# Fitting a nanobody to a greasy groove on formylmethanofuran dehydrogenase

The target is formylmethanofuran dehydrogenase from Candidatus Methanollivieraceae, an enzyme of the pathway that turns carbon dioxide into methane; the chain used here may be only one domain of it.

Target sequence: MTFDLTIVTYEDRDIFREEDIFSESYIERAAVIELDEEEMKRYGVSEGENILLHNDDGEVVVKVKRSEEEGGGIGYMPRSPWSSILLSEETKGGILGYKHIKVNAKKTNAPVTDLKVLFK

The binder is a nanobody of 122 residues, numbered straight along the chain shown rather than by an antibody scheme.

Starting design: QVQLVESGGGLVQAGGSLRLSCAASGRTSHAKAIGWFRQAPGKERDIVAAIFMPDDFIYYADSVKGRFTISRDNAKNTVYLQMNSLKPEDTAVYYCNADIGIYRAADASNSWGQGTQVTVSS

Modelled complex:
Amino acid sequence: MTFDLTIVTYEDRDIFREEDIFSESYIERAAVIELDEEEMKRYGVSEGENILLHNDDGEVVVKVKRSEEEGGGIGYMPRSPWSSILLSEETKGGILGYKHIKVNAKKTNAPVTDLKVLFK
Amino acid sequence: QVQLVESGGGLVQAGGSLRLSCAASGRTSHAKAIGWFRQAPGKERDIVAAIFMPDDFIYYADSVKGRFTISRDNAKNTVYLQMNSLKPEDTAVYYCNADIGIYRAADASNSWGQGTQVTVSS
């Protein structure tokens, strides 16, 4: 089942400044999308499961984390190498800006995207 | 299609500095990451540093942290590797390469250049 999300990004100083982006502890904090419980029920996803996010700029697999915030087709992501995959220089400076990223999403059994694979 | 050309290598004494350049042509606005790699004789090509665009998240291999700095200049379509406090172990051919964010087979974007030789004398 594929569903539409608007991703709202936020800055997390520890995630933004970390230089060991391949470590497991970094991946656990940064490669996430936060959905409220009503959105998770609507889309049939649970905390700890992975979802594939896709748009014209790229695609990435991240882990669902529960959010206490509002729903309404919105997911929250920290700015990170994973959220950047869904952007380009064109998108960053364009009408939509980097704070509101439109994606199609679906539940997946694929692992969280390994950043090292981007160089192969 | 992105073409990447490495330059700035040379012979330098241990403790010295070099600045490598990775000049890009074509559609660099679609690159998701540009990385610096090195290969010493008889060894595998290893990642040294990378920058993930457009937010500029940066990676350094442990062996170069604190000594090497990756940066970029979008106006010149160029990524730099500033190498300070060079050691004989840093001797290698240095390459840059890019991922254009489409996860395609290496034949479409896997064009390793000739690299630039860095030699650090003891």
């Amino acid at each position: 089942m594929t569903f539409d999300l608007t991703i709202v990004t936020y800055e997390d100083r520890d995630i933004f400044r970390e230089e060991d982006i391949f470590s497991e502890s970094y991946i656990e904090r940064a490669a996430v999308i936060e959905l409220d419980e009503e959105e998770m029920k609507r889309y049939g996803v649970s905390e700890g499961e992975n979802i594939l996010l896709h748009n014209d700029d790229g695609e990435v697999v991240v882990k669902v984390k529960r959010s206490e915030e509002e729903g309404g087709g919105i997911g929250y992501m920290p700015r990170s190498p994973w959220s950047s995959i869904l952007l380009s220089e064109e998108t960053k400076g364009g009408i939509l800006g980097y704070k509101h990223i439109k994606v199609n999403a679906k539940k997946t059994n694929a692992p969280v995207t390994d950043l090292k694979v981007l160089f192969k | 299609q992105v073409q990447l050309v490495e330059s700035g290598g040379g012979l330098v004494q241990a403790g010295g500095s070099l600045r490598l350049s990775c000049a890009a042509s074509g559609r660099t606005s679609h690159a998701k990451a540009i990385g610096w790699f090195r290969q010493a004789p008889g060894k595998e090509r290893d990642i040294v540093a990378a920058i993930f665009m457009p937010d500029d998240f940066i990676y350094y291999a442990d062996s170069v942290k604190g000594r090497f700095t990756i940066s970029r200049d979008n106006a010149k379509n160029t990524v730099y590797l500033q190498m300070n406090s060079l050691k004989p172990e840093d001797t290698a051919v240095y390459y840059c390469n890019a991922d254009i964010g489409i996860y395609r087979a290496a034949d479409a974007s896997n064009s390793w250049g000739q690299g630039t030789q860095v030699t650090v004398s003891s």

The structures described here, and every gain or loss in binding, are a computational model's predictions; nothing was observed at the bench.

The site on the target has a nonpolar core and a charged rim. I15, F16, I21, F22, P81, I85, L87, L115, L118 and F119 supply the greasy surface. Around them sit acidic residues, among them E19, D20, D56, D57, E59 and E89, with R79, K116 and K120 as the basic ones.

In the starting model, CDR2 of the nanobody did most of the work. F52 lay against I21, F22, P81, L115 and F119, while F57 covered I15, F16, R79, S80 and P81. P54 met L87 and E89, D55 formed a salt bridge with R79, and Y59 rested on I21 and F22. From CDR1, K32 hydrogen-bonded to the target's backbone, and A33 sat against F119. CDR3 contributed less, with D99 against L118 and Y103 against E59. Each round below edited the best design so far.

## Round 1: Y59S

Y59, in CDR2, packed its ring on target residues I21 and F22. The edit put a small polar serine there.

Y59S was predicted to leave affinity intact, so the best design so far remained the starting one. In the model, S59 still touched I21 and F22 and hydrogen-bonded to the backbone of E19 and I21. Nearby, binder K65 gained a salt bridge with target D20, though binder D62 also came close to that same acid. The new polar contacts may have made up for the lost aromatic surface.

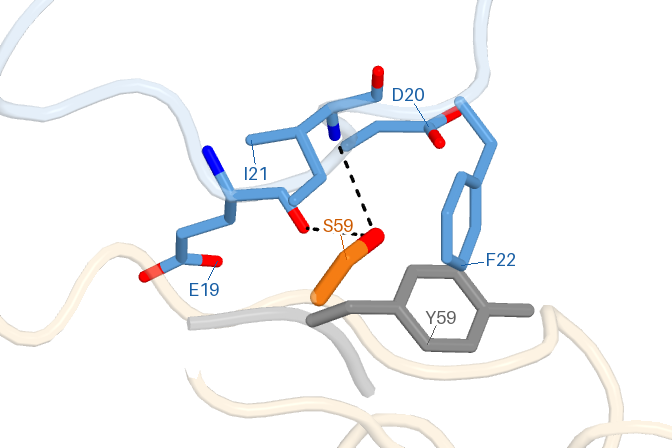
Close-up of Y59S, with the old side chain in gray, the new one in orange and target residues E19, D20, I21 and F22 in blue. Throughout, dashed lines are the polar contacts of just the one model drawn; only those that persist from model to model count as bonds in the text.

## Round 2: S29E/I58D

Both edits introduced an acid. S29, in CDR1, sat at the edge of the interface near target S88 and E89. I58, in CDR2, made only slight contact with E18, E19 and I21.

The complex formed by the target and the binder bearing S29E/I58D was likely looser than with the best design so far, by the model's estimate, and the pair was not kept. E29 had no lasting contact with the target, and D58 stayed at the margin beside E18 and E19. Adding negative charge near an already acidic part of the target probably hurt, but the two edits were never tried apart.

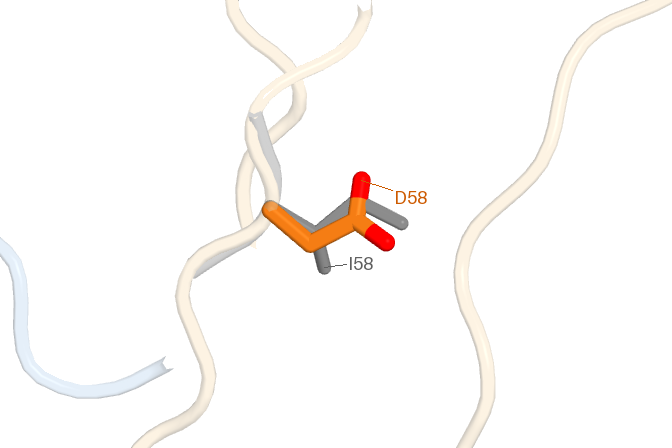
Close-up of I58D, where no target residue is close enough to be drawn.

## Round 3: F52Y

F52, in CDR2, was buried among target residues I21, F22, P81, L115 and F119. Tyrosine keeps the ring and adds a hydroxyl.

Introducing F52Y was predicted to leave binding to the target intact, and F52 stayed in the best design so far. Y52 kept all of the old contacts, added L118, and hydrogen-bonded to the backbone of L115. The shared aromatic ring probably explains why the two residues came out alike; the extra hydrogen bond brought no predicted gain.

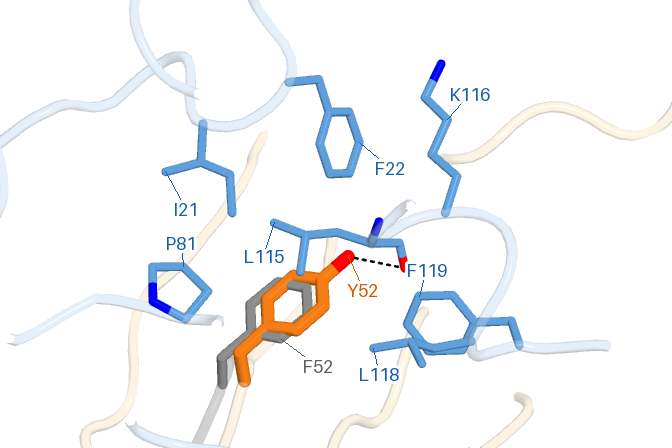
Close-up of F52Y among target residues I21, F22, P81, L115, K116, L118 and F119.

## Round 4: G35E

G35, in CDR1, has no side chain and came only lightly against target F119. The edit placed a long, charged glutamate at that spot.

G35E seemed to diminish affinity, and by a large margin in the prediction, so G35 was retained. The model no longer settled on a reliable way for the two proteins to dock, which leaves no new contacts to interpret. A bulky charge beside nonpolar F119 is a plausible cause.

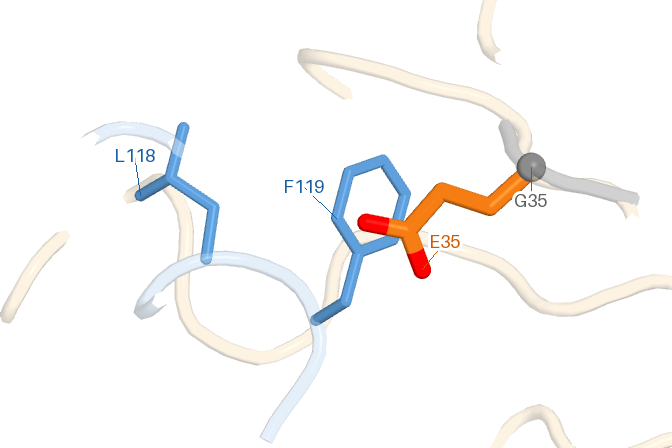
Close-up of G35E laid onto the earlier design's pose, with target residues L118 and F119.

## Round 5: P54S

P54, in CDR2, packed on target L87 and E89. Serine is smaller and polar.

The complex formed by the target and the binder bearing P54S was likely much looser than with the best design so far, according to the model, and P54 stayed. Here too the predicted docking became unreliable, so S54's contacts can't be read. Losing proline's nonpolar surface against L87 may be part of the reason, though that seems a small change for so large a predicted loss.

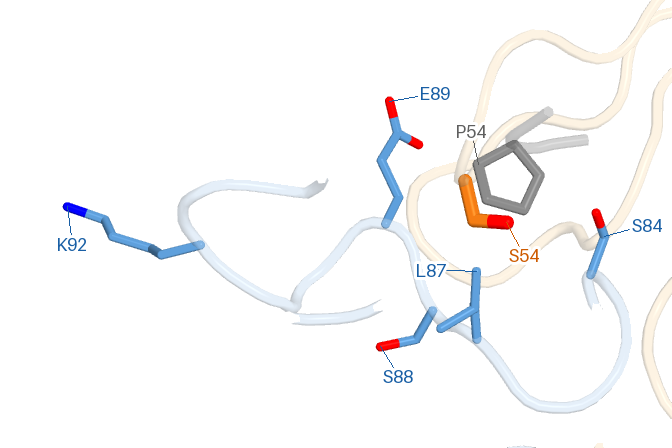
Close-up of P54S near target residues S84, L87, S88, E89 and K92.

## Round 6: F57L

F57, in CDR2, covered target residues I15, F16, R79, S80 and P81. Leucine is also nonpolar, but smaller and without a ring.

Introducing F57L was expected to lower binding to the target, and F57 was kept. The model gave no dependable pose for the variant. Since greasiness was preserved, the likelier loss is the size and aromatic face of phenylalanine.

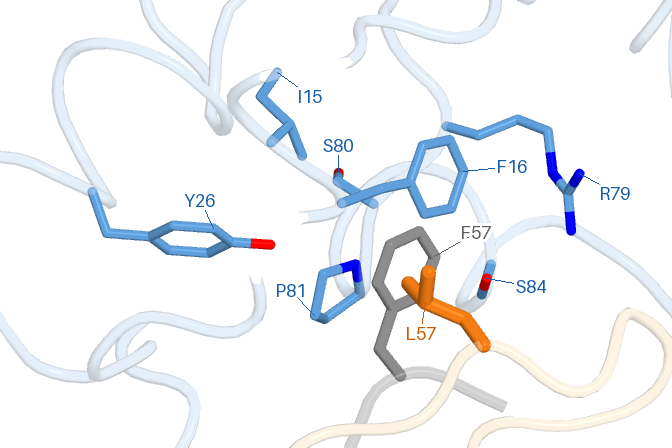
Close-up of F57L near target residues I15, F16, Y26, R79, S80, P81 and S84.

## Round 7: D55Y/Y59W

Both edits fell in CDR2. D55 held a salt bridge with target R79 and a hydrogen bond to S84, while Y59 packed on I21 and F22. The first edit gave up a charge for an aromatic ring; the second exchanged one ring for a larger one.

D55Y/Y59W seemed to enhance affinity in the prediction, and both edits were carried forward. Y55 now lay on R79, S84, L87 and Y98, and W59 reached D20 as well as I21 and F22. The added aromatic surface probably outweighed the lost salt bridge, but the credit can't be divided between the two edits.

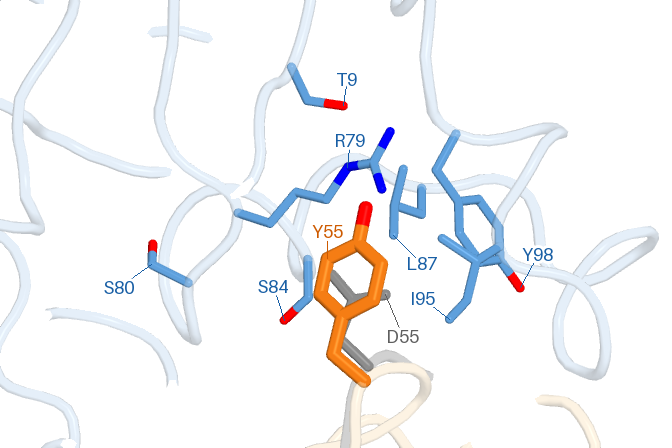
Close-up of D55Y near target residues T9, R79, S80, S84, L87, I95 and Y98.

## Round 8: F52Q/Y103M

F52 still filled its pocket of I21, F22, P81, L115 and F119. Y103, in CDR3, now rested on target G58. The edits brought in a polar glutamine and a flexible, nonaromatic methionine.

The complex formed by the target and the binder bearing F52Q/Y103M was likely looser than with the best design so far, as modelled, and neither edit was kept. Q52 hydrogen-bonded to the backbone of P81 and touched P81 and L118, but lost the rest of the pocket. M103 found no steady partner, and Y55 let go of S84. A polar side chain probably suits this greasy pocket poorly, although Y103M may have contributed.

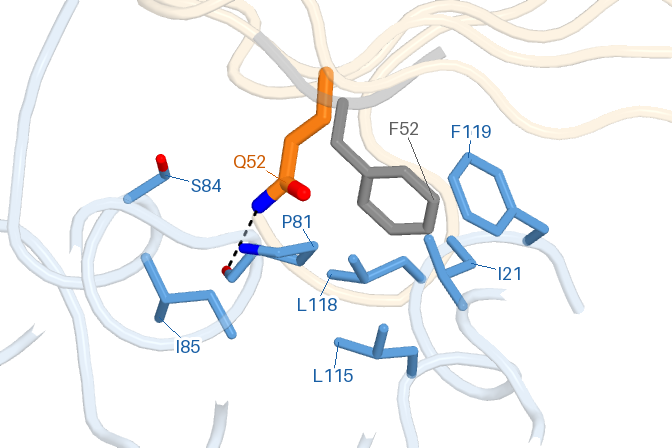
Close-up of F52Q near target residues I21, P81, S84, I85, L115, L118 and F119.

## Round 9: I102V

I102, in CDR3, packed on target L118. Valine is one carbon shorter and equally nonpolar.

Introducing I102V was predicted to leave binding to the target intact, and I102 stayed. V102 kept the contact with L118, which fits so mild a change. Y55 lost S84 and W59 lost D20 in this model, without any predicted penalty.

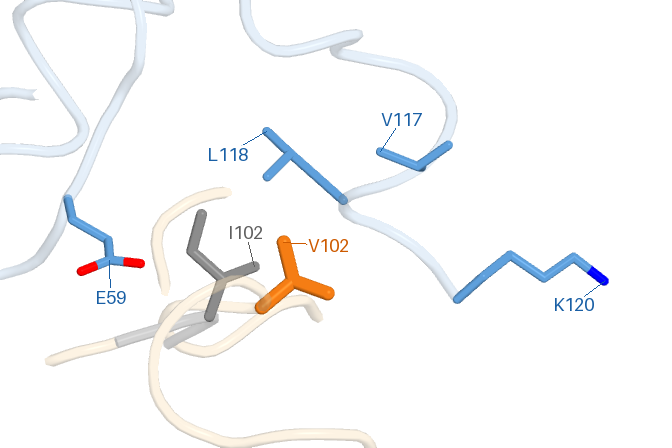
Close-up of I102V near target residues E59, V117, L118 and K120.

## Round 10: H30T

H30, in CDR1, packed on target E89 and hydrogen-bonded to it. Threonine is smaller and has no ring.

H30T seemed to leave affinity intact, as far as the model could tell, and H30 was retained. T30 made no lasting contact with the target, so the link to E89 apparently counted for little at this edge of the interface.

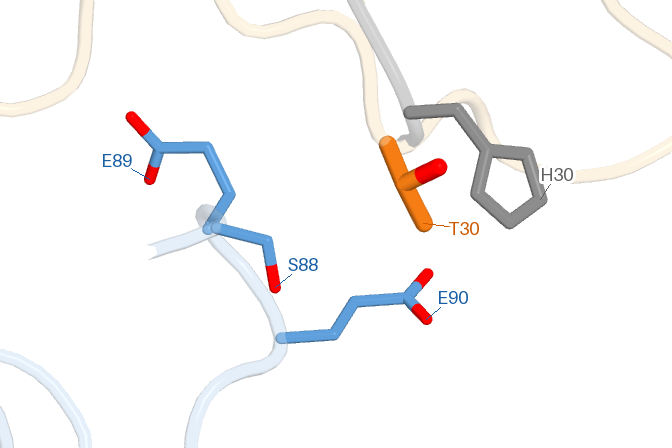
Close-up of H30T near target residues S88, E89 and E90.

## Round 11: D99L

D99, in CDR3, set an acidic side chain against target L118. The edit replaced it with leucine, of similar size but nonpolar.

The complex formed by the target and the binder bearing D99L was likely tighter than with the best design so far, the model indicated, and L99 was carried forward. L99 still packed on L118. Elsewhere, W59 gained a hydrogen bond to D20, and I102 moved onto D56 and D57. A nonpolar partner probably suits L118 better than a charged one.

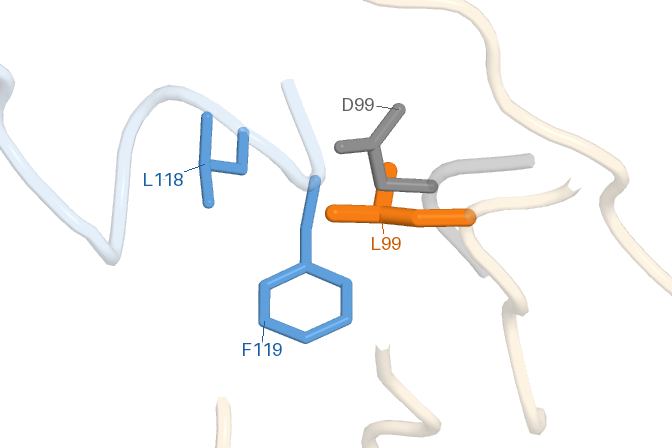
Close-up of D99L near target residues L118 and F119.

## Round 12: L99Y

The same position was edited again. L99 packed on target L118, and tyrosine offered a larger, aromatic side chain.

Introducing L99Y was predicted to raise binding to the target further, and Y99 replaced L99 in the best design so far. Y99 kept L118 and also reached I85, while I102 lost D56. The wider nonpolar contact is the likely reason.

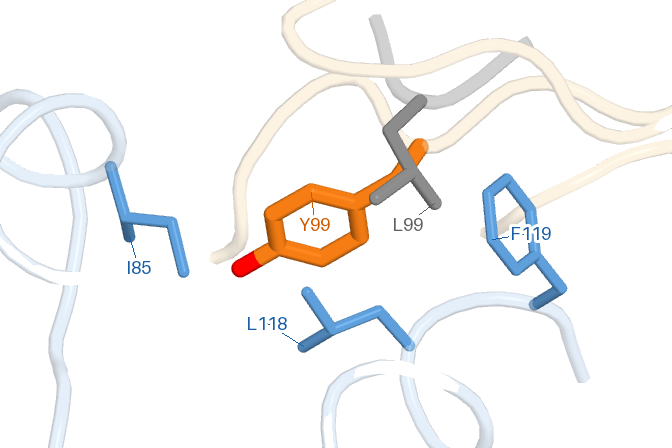
Close-up of L99Y near target residues I85, L118 and F119.

## Round 13: G101F

G101, in CDR3, came only just within reach of target D57. Phenylalanine added a large ring.

G101F seemed to leave affinity intact in the prediction, and G101 stayed. F101 packed on D56, D57, G58 and E59, and N110 gained a hydrogen bond to the backbone of K120, while H30 lost its packing on E89. The contacts don't explain why so much added surface brought no gain, though a greasy ring has little to offer acidic neighbors.

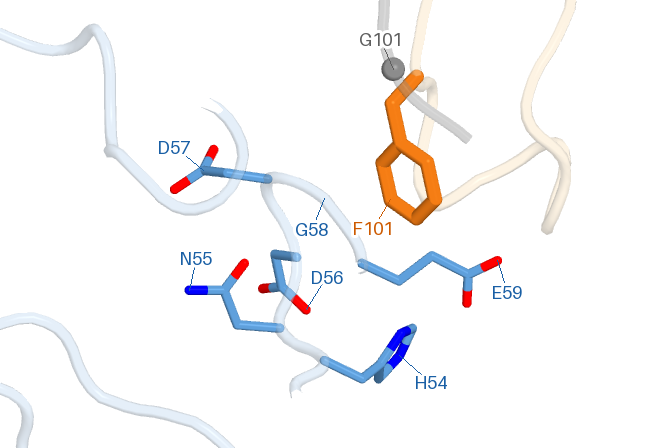
Close-up of G101F near target residues H54, N55, D56, D57, G58 and E59.

## Round 14: G101F/I102V

G101F returned, this time beside I102V. G101 still made only slight contact with D57, and I102 now packed on target E59.

The complex formed by the target and the binder bearing G101F/I102V was likely no different from the best design so far, in the model's view, and neither edit was adopted. F101 again covered D56, D57, G58 and E59, but V102 lost its steady contact. S29 gained a hydrogen bond to E90, while K32 no longer packed on I85. These shifts may have roughly cancelled out.

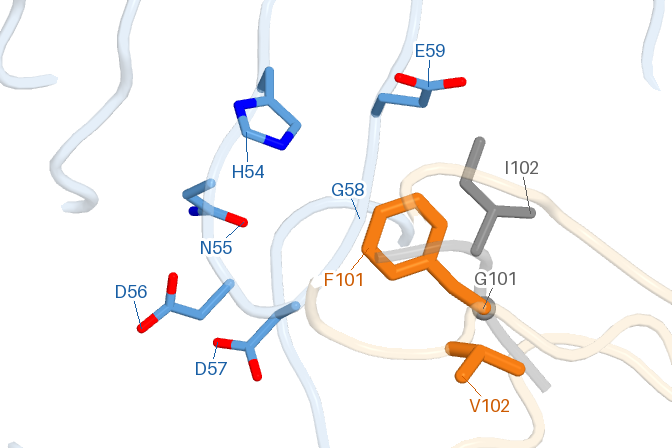
Close-up of G101F/I102V near target residues H54, N55, D56, D57, G58 and E59.

## Round 15: M53T

M53, in CDR2, only grazed target S84. Threonine is shorter and more polar.

Introducing M53T was expected to leave binding to the target intact, and M53 stayed. T53 grazed S84 just as M53 had, so there was little contact to gain or lose.

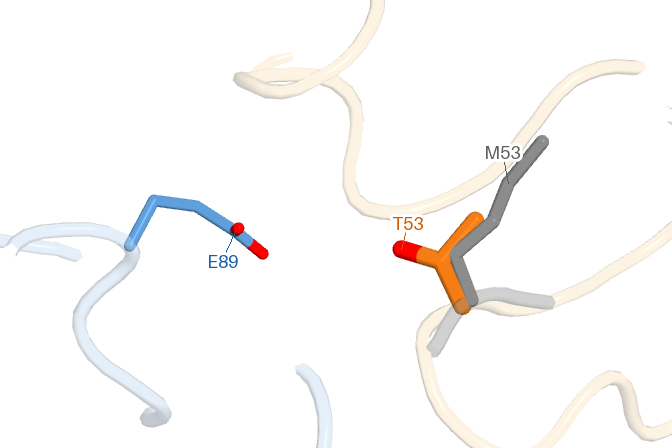
Close-up of M53T near target residue E89.

## The design that came out ahead

The best design overall was the one reached in round 12. It differs from the start by D55Y, Y59W and D99Y, and its binding was predicted to be far stronger than the starting design's, with a confidently modelled interface.

Final design: QVQLVESGGGLVQAGGSLRLSCAASGRTSHAKAIGWFRQAPGKERDIVAAIFMPYDFIWYADSVKGRFTISRDNAKNTVYLQMNSLKPEDTAVYYCNAYIGIYRAADASNSWGQGTQVTVSS

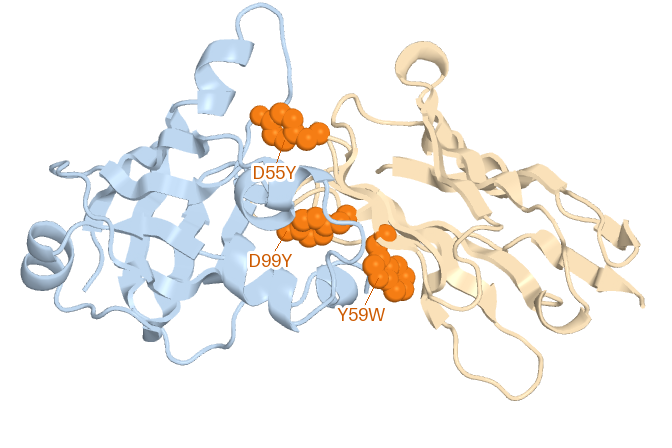
The whole final complex, with the target in pale blue, the binder in pale orange, and the side chains that differ from the start shown as orange spheres.

## What this target wants from a binder

The predictions favor a binder that covers the nonpolar core with aromatic side chains, mostly from CDR2. Position 57 wants phenylalanine over I15, F16 and P81, since leucine was predicted to be weaker. Position 52 wants an aromatic ring among I21, F22, P81, L115 and F119; phenylalanine and tyrosine came out alike, whereas glutamine fared worse alongside a second edit. Position 54 favors proline against L87, and position 35 should stay glycine near F119.

Position 99 gave the clearest trend: facing L118, aspartate was weakest, leucine better, and tyrosine, which also reached I85, better still. Tyrosine at 55 and tryptophan at 59 are favored as a pair, with their separate shares unknown; at 59, serine had matched the original tyrosine.

Positions 30, 53, 101 and 102 tolerated the changes tried, so they are reasonable places to adjust other properties. The main things to avoid are charge or polarity facing the greasy core and, more tentatively, extra acids near E18, E19 and E89. New contacts alone are a poor guide, as the large ring at 101 showed: it touched more of the target with no predicted benefit.